Side-chain swaps in a nanobody against a DUF1476 domain-containing protein

Target, a DUF1476 domain-containing protein from Alphaproteobacteria: MSTFNDREDAFEAKYAHDEALKFKAQARRNKALALWAADKLGLTGADVDAYALALIEADLEEGGDQDVFRKLKADFEAKGVDVSEHRIRRTMDELLEEAVKSLKSQA

Starting nanobody (VHH): QLQLVESGGGLVQAGGSLRLSCTASGSTDYMGWFRQGPGKEREFVAYIIDDVDLTYYADSVKGRFTISRDNAKNTLYLQMNSLKSEDTAVYYCAALVVGPRPQYVWGKGTRVTVSS

This is the structural model for those sequences.
């Protein structure tokens, strides 16, 4: 019997069923995403924190990631920032992977 | 069901200080303070999300108010210094209940009156 398999399975099952850990991963992702977007949108200081909050709140909508994506796309279009849909989605995925990794390293 | 109970409101002279408390019946990471002045719409005051070191303040209170949490007591605080008559309002604690249907929960409010 593999103890390695049991430890990873237990953590991933806890993460998948633990809505608080999911919220923390999403919040970490959305803060990182806000920092990434802020540079392109020309946001500084408290405006970056406000943007991070807006992304976190959008992620809580029924559409989840789709609401975050739609907000980023709309805000980039409004500012004439040339960022593709593919780049936005890839960045969202990469930052979520990093957020989940950071929570696993703290476990 | 998550319950929020505010306390610490009262009458205070301009320039004075007051600390509001909000005790939550359960654990939540995202909490904030809002206020509603006479004849005004409810407005944002401050937010805190500890895990990502995010605090954010309305411009009207920045530098005078400090939001903080004691997670061991499930208690949110708002330290209000250098109070002005414009700060007179009912102050509301708000928290996010995460889950399949995330929802915001509000306390009943605590009244702060700043007299000149």
């Amino acid at each position: 019997m593999s103890t390695f398999n049991d430890r990873e399975d237990a953590f991933e099952a806890k993460y998948a069923h633990d809505e608080a850990l999911k919220f923390k991963a999403q919040a970490r992702r959305n803060k990182a995403l806000a920092l990434w977007a802020a540079d392109k949108l020309g946001l500084t200081g408290a405006d970056v924190d406000a943007y991070a909050l807006a992304l976190i709140e959008a992620d809580l909508e029924e559409g989840g990631d789709q609401d975050v994506f739609r907000k980023l796309k709309a805000d980039f279009e409004a500012k004439g920032v040339d960022v593709s849909e593919h780049r936005i989605r890839r960045t969202m995925d990469e930052l979520l992977e990093e957020a989940v990794k950071s929570l696993k390293s703290q476990a | 069901q998550l319950q929020l109970v505010e306390s610490g409101g009262g009458l205070v002279q301009a320039g004075g200080s007051l600390r509001l408390s909000c005790t939550a019946s359960g654990s939540t990471d995202y909490m904030g303070w809002f206020r509603q002045g006479p004849g005004k719409e409810r407005e944002f005051v401050a937010y805190i999300i500890d895990d990502v070191d995010l605090t954010y303040y309305a411009d009207s209170v920045k530098g005078r108010f400090t939001i903080s949490r004691d997670n061991a007591k499930n208690t949110l605080y708002l330290q209000m210094n250098s109070l002005k008559s414009e700060d007179t309002a009912v102050y509301y604690c708000a928290a996010l209940v995460v889950g399949p249907r995330p929802q915001y929960v509000w306390g009943k409010g605590t009244r702060v009156t700043v007299s000149s």

The site lay on target helices, where hydrophobic Phe23, Leu53, Ile56 and Leu60 were accompanied by charged Glu19, Arg28 and Lys31. All structures and outcomes were computed, and none was checked by experiment. Numbering is sequential along each chain, with no antibody scheme, and residues belong to the binder unless marked as the target's. Each variant was built on and compared with the reference, the best design up to that point.

The pair p.Val52Ile and p.Gly99Asp was predicted to be helpful and was carried forward. Ile52 kept valine's packing against target Ala27, Arg28 and Lys31 and its backbone hydrogen bond to that lysine. Asp99 rested against target Glu19, which glycine had only grazed. Added surface may have outweighed contacts lost at Ile49 and Leu54, though neither swap was isolated.

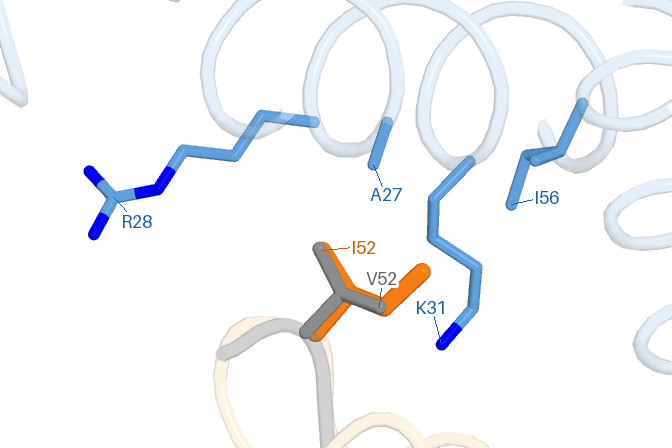
The p.Val52Ile swap, with the old side chain gray, the new one orange, and target Ala27, Arg28, Lys31 and Ile56 blue. Here and below, any dashes link polar atoms that lie close in one sampled model; the text follows the consensus of the predictions, so the two can differ.

Combining p.Leu54Tyr with p.Val98Gln was computed to be strongly unfavorable. In the reference, Leu54 met target Asp49, and Val98 lay against target Glu19, Ala20 and Phe23. The variant could not be placed reliably, perhaps because of extra bulk at 54 or polarity at 98.

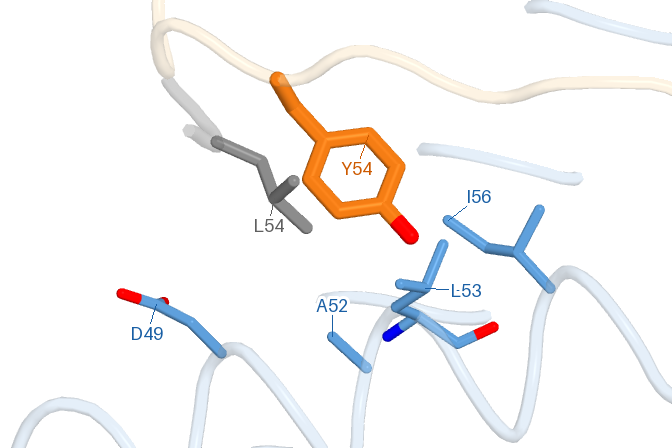
The p.Leu54Tyr swap beside target Asp49, Ala52, Leu53 and Ile56.

A variant carrying p.Tyr47Phe and p.Asp53Trp was predicted to be very harmful. Tyr47 had leaned on target Leu53, while Asp53 hardly reached target Lys31. No dependable complex emerged, so the lost hydroxyl could not be weighed against the exchange of a charge for a large ring.

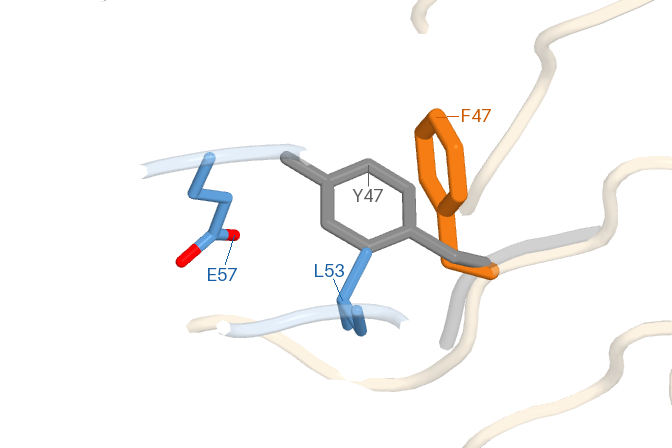
The p.Tyr47Phe swap with target Leu53 and Glu57.

Together, p.Ile52Asp and p.Tyr56Phe were computed to be highly unfavorable. The binding geometry became uncertain. Aspartate put a charge where isoleucine had supplied nonpolar packing, a plausible cost even beside target Arg28 and Lys31. The ring at 56, previously against target Ala50 and Leu53, also lost its hydroxyl.

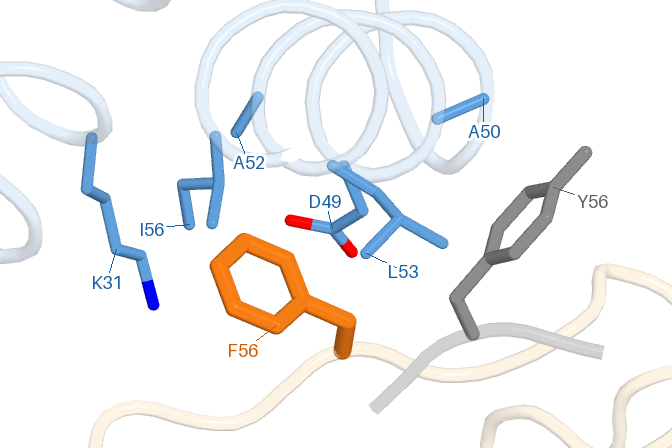
The p.Tyr56Phe swap, with target residues including Ala50 and Leu53.

The swaps p.Val98Pro and p.Pro102Ala were predicted to be harmful. Pro98 retained target Glu19 and Ala20 but lost target Phe23, and Ala102 only brushed target Leu60, which proline had covered. A new salt bridge from Asp29 to target Lys24 apparently did not offset the thinner hydrophobic packing.

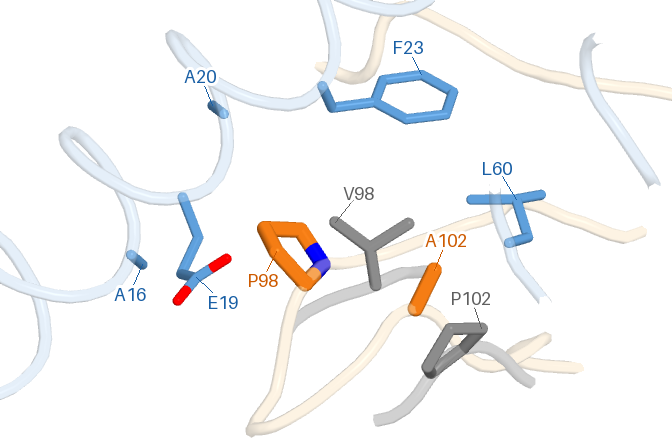
The p.Val98Pro and p.Pro102Ala swaps near target Glu19, Ala20, Phe23 and Leu60.

Pairing p.Tyr30Arg with p.Ile52Val was computed to be unfavorable. Arg30 hydrogen-bonded to the backbone of target Phe23, replacing tyrosine's packing on target Phe23 and Leu53, while Val52 kept isoleucine's partners. Leu96 also lost target Phe23, and Pro102 shifted there from target Leu60, suggesting a disturbed hydrophobic patch.

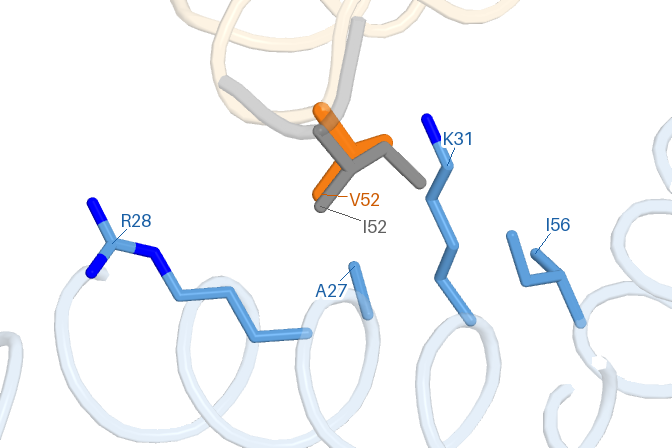
The p.Ile52Val swap facing target Ala27, Arg28 and Lys31.

With p.Tyr30Trp and p.Asp51Gln, the change was predicted to be severely harmful. No trustworthy pose was found. Neutral glutamine could not preserve the salt bridge between Asp51 and target Arg28, and tryptophan may have been too large for tyrosine's place against target Phe23 and Leu53.

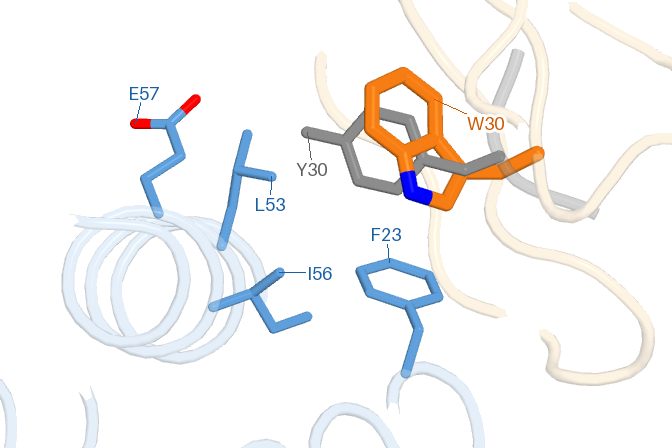
The p.Tyr30Trp swap laid onto the reference pose, with target Phe23, Leu53, Ile56 and Glu57.

The combination of p.Tyr30Ile and p.Leu54Tyr was computed to be strongly unfavorable. It removed the ring beside target Phe23, added one beside target Asp49, and left the complex unresolved. Tyr54 had now featured in two such results, each time with another swap.

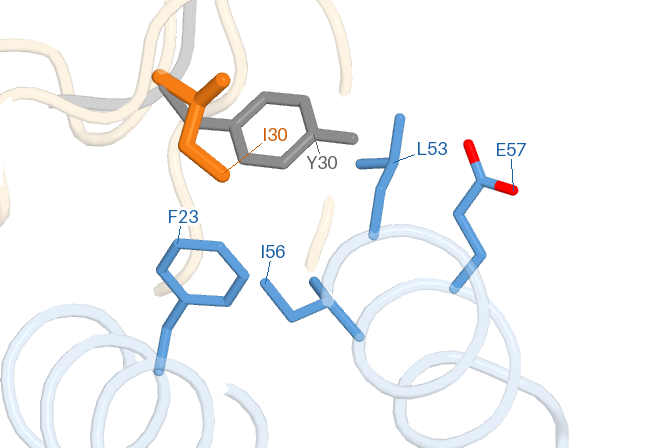
The p.Tyr30Ile swap overlaid on the reference pose near target Phe23 and Leu53.

Introducing p.Thr28Ser and p.Asp50Leu was computed to be favorable, and this variant became the reference. Neither position touched the target consistently, before or after. Elsewhere, Leu54 gained target Ala52 and Tyr30 lost target Leu53. These contacts did not explain the improvement.

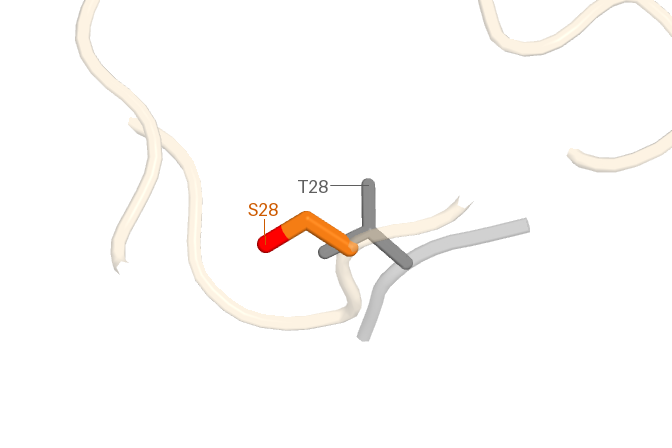
The p.Thr28Ser swap, with no target residue close enough to draw.

The pair p.Tyr30Phe and p.Asp53Gly was predicted to be harmful. In this reference, Tyr30 contacted target Phe23 and Ala27 and hydrogen-bonded to the former's backbone. Phe30 lacked that bond and lay against target Phe23, Leu53 and Ile56. Gly53 gave up a marginal contact with target Lys31. Either the missing bond or a more flexible loop could have been responsible.

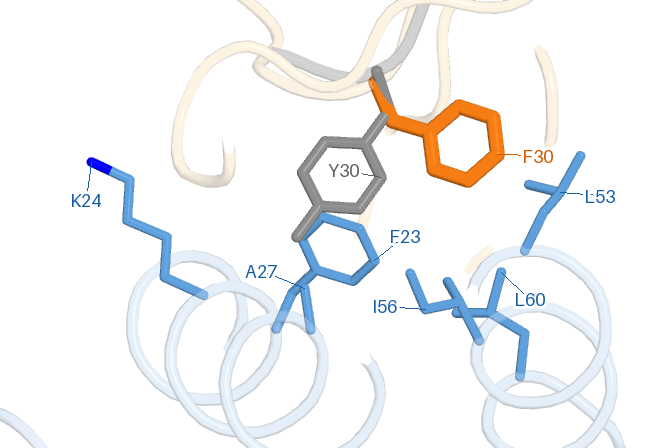
The p.Tyr30Phe swap among target Phe23, Ala27, Leu53 and Ile56.

A variant with p.Tyr30Leu and p.Ile52His was computed to be highly unfavorable. It had no credible docking arrangement. Leucine offered target Phe23 neither a ring nor a hydroxyl, and polar histidine may have fitted poorly where isoleucine had met target Arg28 and Lys31.

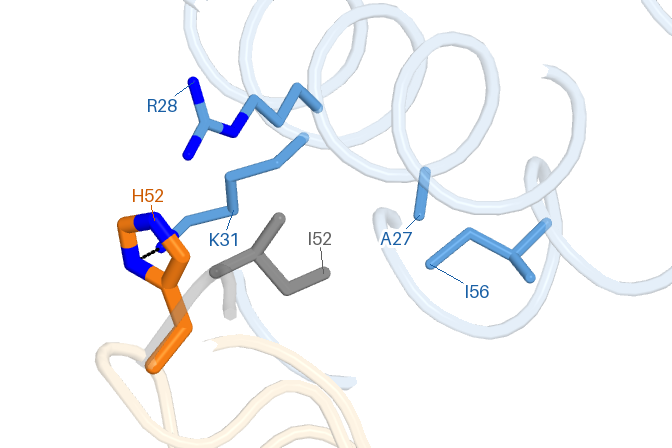
The p.Ile52His swap beside target Ala27, Arg28 and Lys31.

Together, p.Tyr30Phe and p.Tyr47Val were predicted to be very helpful, and both entered the reference. Phe30 gave up the backbone hydrogen bond but kept target Phe23 and added target Leu53, which Val47 still reached despite its smaller size. Because Phe30 had earlier fared worse alongside Tyr47 and Gly53, its value may have depended on context. Two nonpolar side chains possibly shared the target leucine better than two tyrosines could.

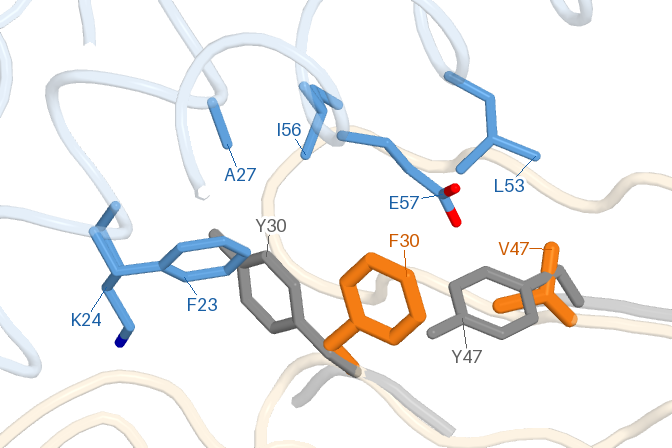
The p.Tyr30Phe and p.Tyr47Val swaps with target Phe23, Ala27, Leu53 and Glu57.

Applying p.Val47Tyr and p.Ile52Val was computed to be strongly unfavorable. Tyr47 kept target Leu53 and added a hydrogen bond to target Glu57, Val52 retained isoleucine's partners, and Leu54 lost target Asp49. Such modest changes did not account for the size of the drop, but showed that an extra hydrogen bond guaranteed no gain.

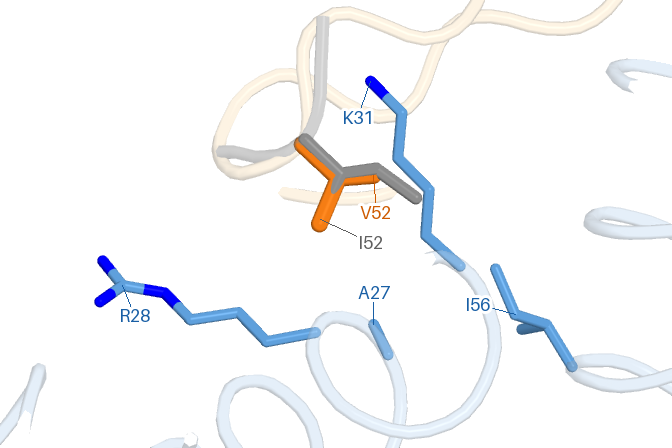
The p.Ile52Val swap alongside target Ala27, Arg28, Lys31 and Ile56.

The swaps p.Asp29Ile and p.Val98Lys were predicted to be very harmful. Ile29 settled against target Phe23, which aspartate had only skimmed. However, Lys98 held none of valine's contacts with target Glu19, Ala20 and Phe23, and Asp99 also left that glutamate. This surface seemed to suit compact packing better than a long, oppositely charged side chain.

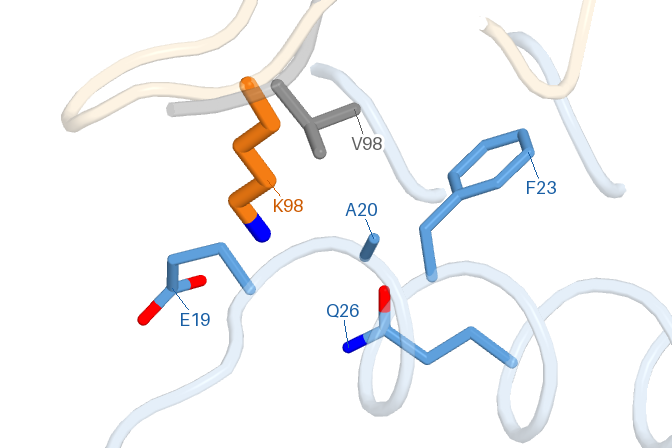
The p.Val98Lys swap near target Glu19, Ala20, Phe23 and Gln26.

Combining p.Ile52Trp with p.Leu54Tyr was computed to be highly unfavorable. The nanobody could not be positioned with confidence. Two large rings had replaced aliphatic side chains, possibly crowding target Ala27, Arg28 and Lys31 at one position and target Asp49 at the other.

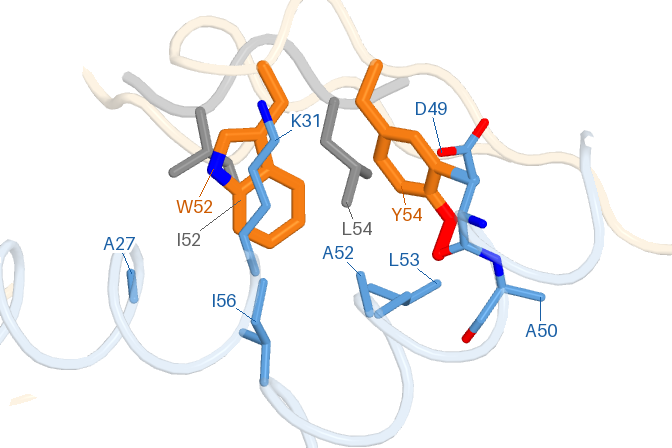
The p.Ile52Trp and p.Leu54Tyr swaps with target Ala27, Lys31, Asp49 and Leu53.

A variant bearing p.Val47Met and p.Pro102Val was predicted to be severely harmful. Val47 had contacted target Leu53 and Pro102 target Leu60, but no reliable pose remained. Both replacements were hydrophobic, suggesting that shape or proline's backbone constraint also mattered.

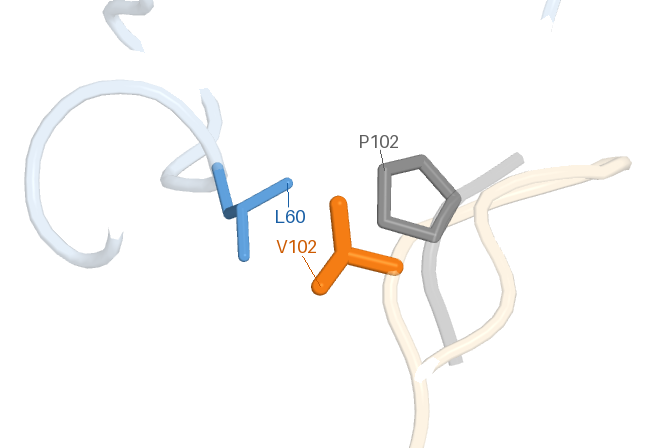
The p.Pro102Val swap superimposed on the reference pose beside target Leu60.

Pairing p.Asp53Arg with p.Leu54Ser was computed to be strongly unfavorable. The modelled complex was too uncertain to assign contacts. Arginine may have been repelled by nearby target Lys31, and serine had little of the surface that leucine had presented to target Asp49.

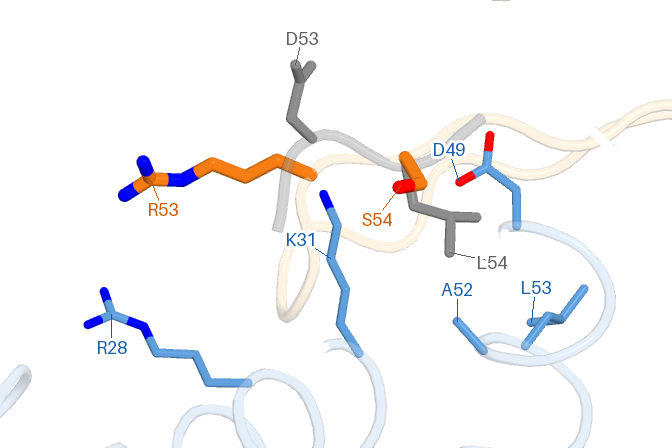
The p.Leu54Ser and p.Asp53Arg swaps laid onto the reference pose, with target Arg28, Lys31 and Asp49.

The pair p.Phe30Arg and p.Ile52Val was predicted to be very harmful. Arg30 traded packing against target Phe23 and Leu53 for a salt bridge to target Glu57. Val52 kept the backbone bond to target Lys31 but no longer packed against it. Leu96 lost target Phe23 and Pro102 lost target Leu60, as in the earlier arginine variant, again suggesting a disrupted hydrophobic patch.

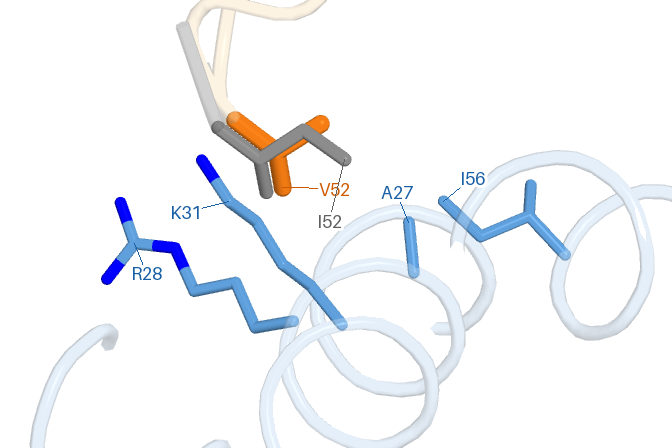
The p.Ile52Val swap next to target Ala27, Arg28 and Lys31.

The best design overall carried p.Thr28Ser, p.Tyr30Phe, p.Tyr47Val, p.Asp50Leu, p.Val52Ile and p.Gly99Asp. It was computed to be far more favorable than the start, with a confidently predicted interface.

Its sequence: QLQLVESGGGLVQAGGSLRLSCTASGSSDFMGWFRQGPGKEREFVAVIILDIDLTYYADSVKGRFTISRDNAKNTLYLQMNSLKSEDTAVYYCAALVVDPRPQYVWGKGTRVTVSS

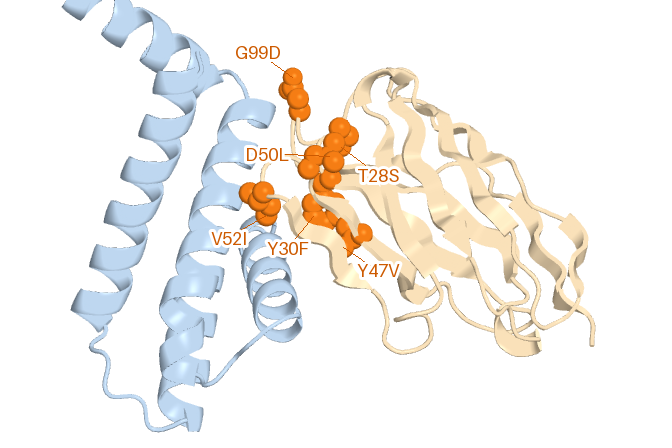
The whole final complex, with the target pale blue, the binder pale orange, and side chains that differ from the start as orange spheres.

The predictions favored closely fitted nonpolar side chains over the target's hydrophobic patch: Phe30 across target Phe23 and Leu53, compact Val47 and the Tyr56 ring on target Leu53, Leu96 and Val98 on target Phe23, and Leu96 and Pro102 on target Leu60. Around these, the preferred design kept acidic Asp51 paired with target Arg28, branched Ile52 against target Ala27, Arg28 and Lys31, aliphatic Leu54 on target Asp49, and Asp99 on target Glu19.

The predictions disfavored variants with arginine, tryptophan or aliphatic residues at 30, charged or aromatic residues at 52, tyrosine or serine at 54, or replacements for Asp53, Val98 or Pro102. Because swaps always came in pairs, these preferences for single positions remained inferences. Across the series, new salt bridges did not make up for lost hydrophobic packing.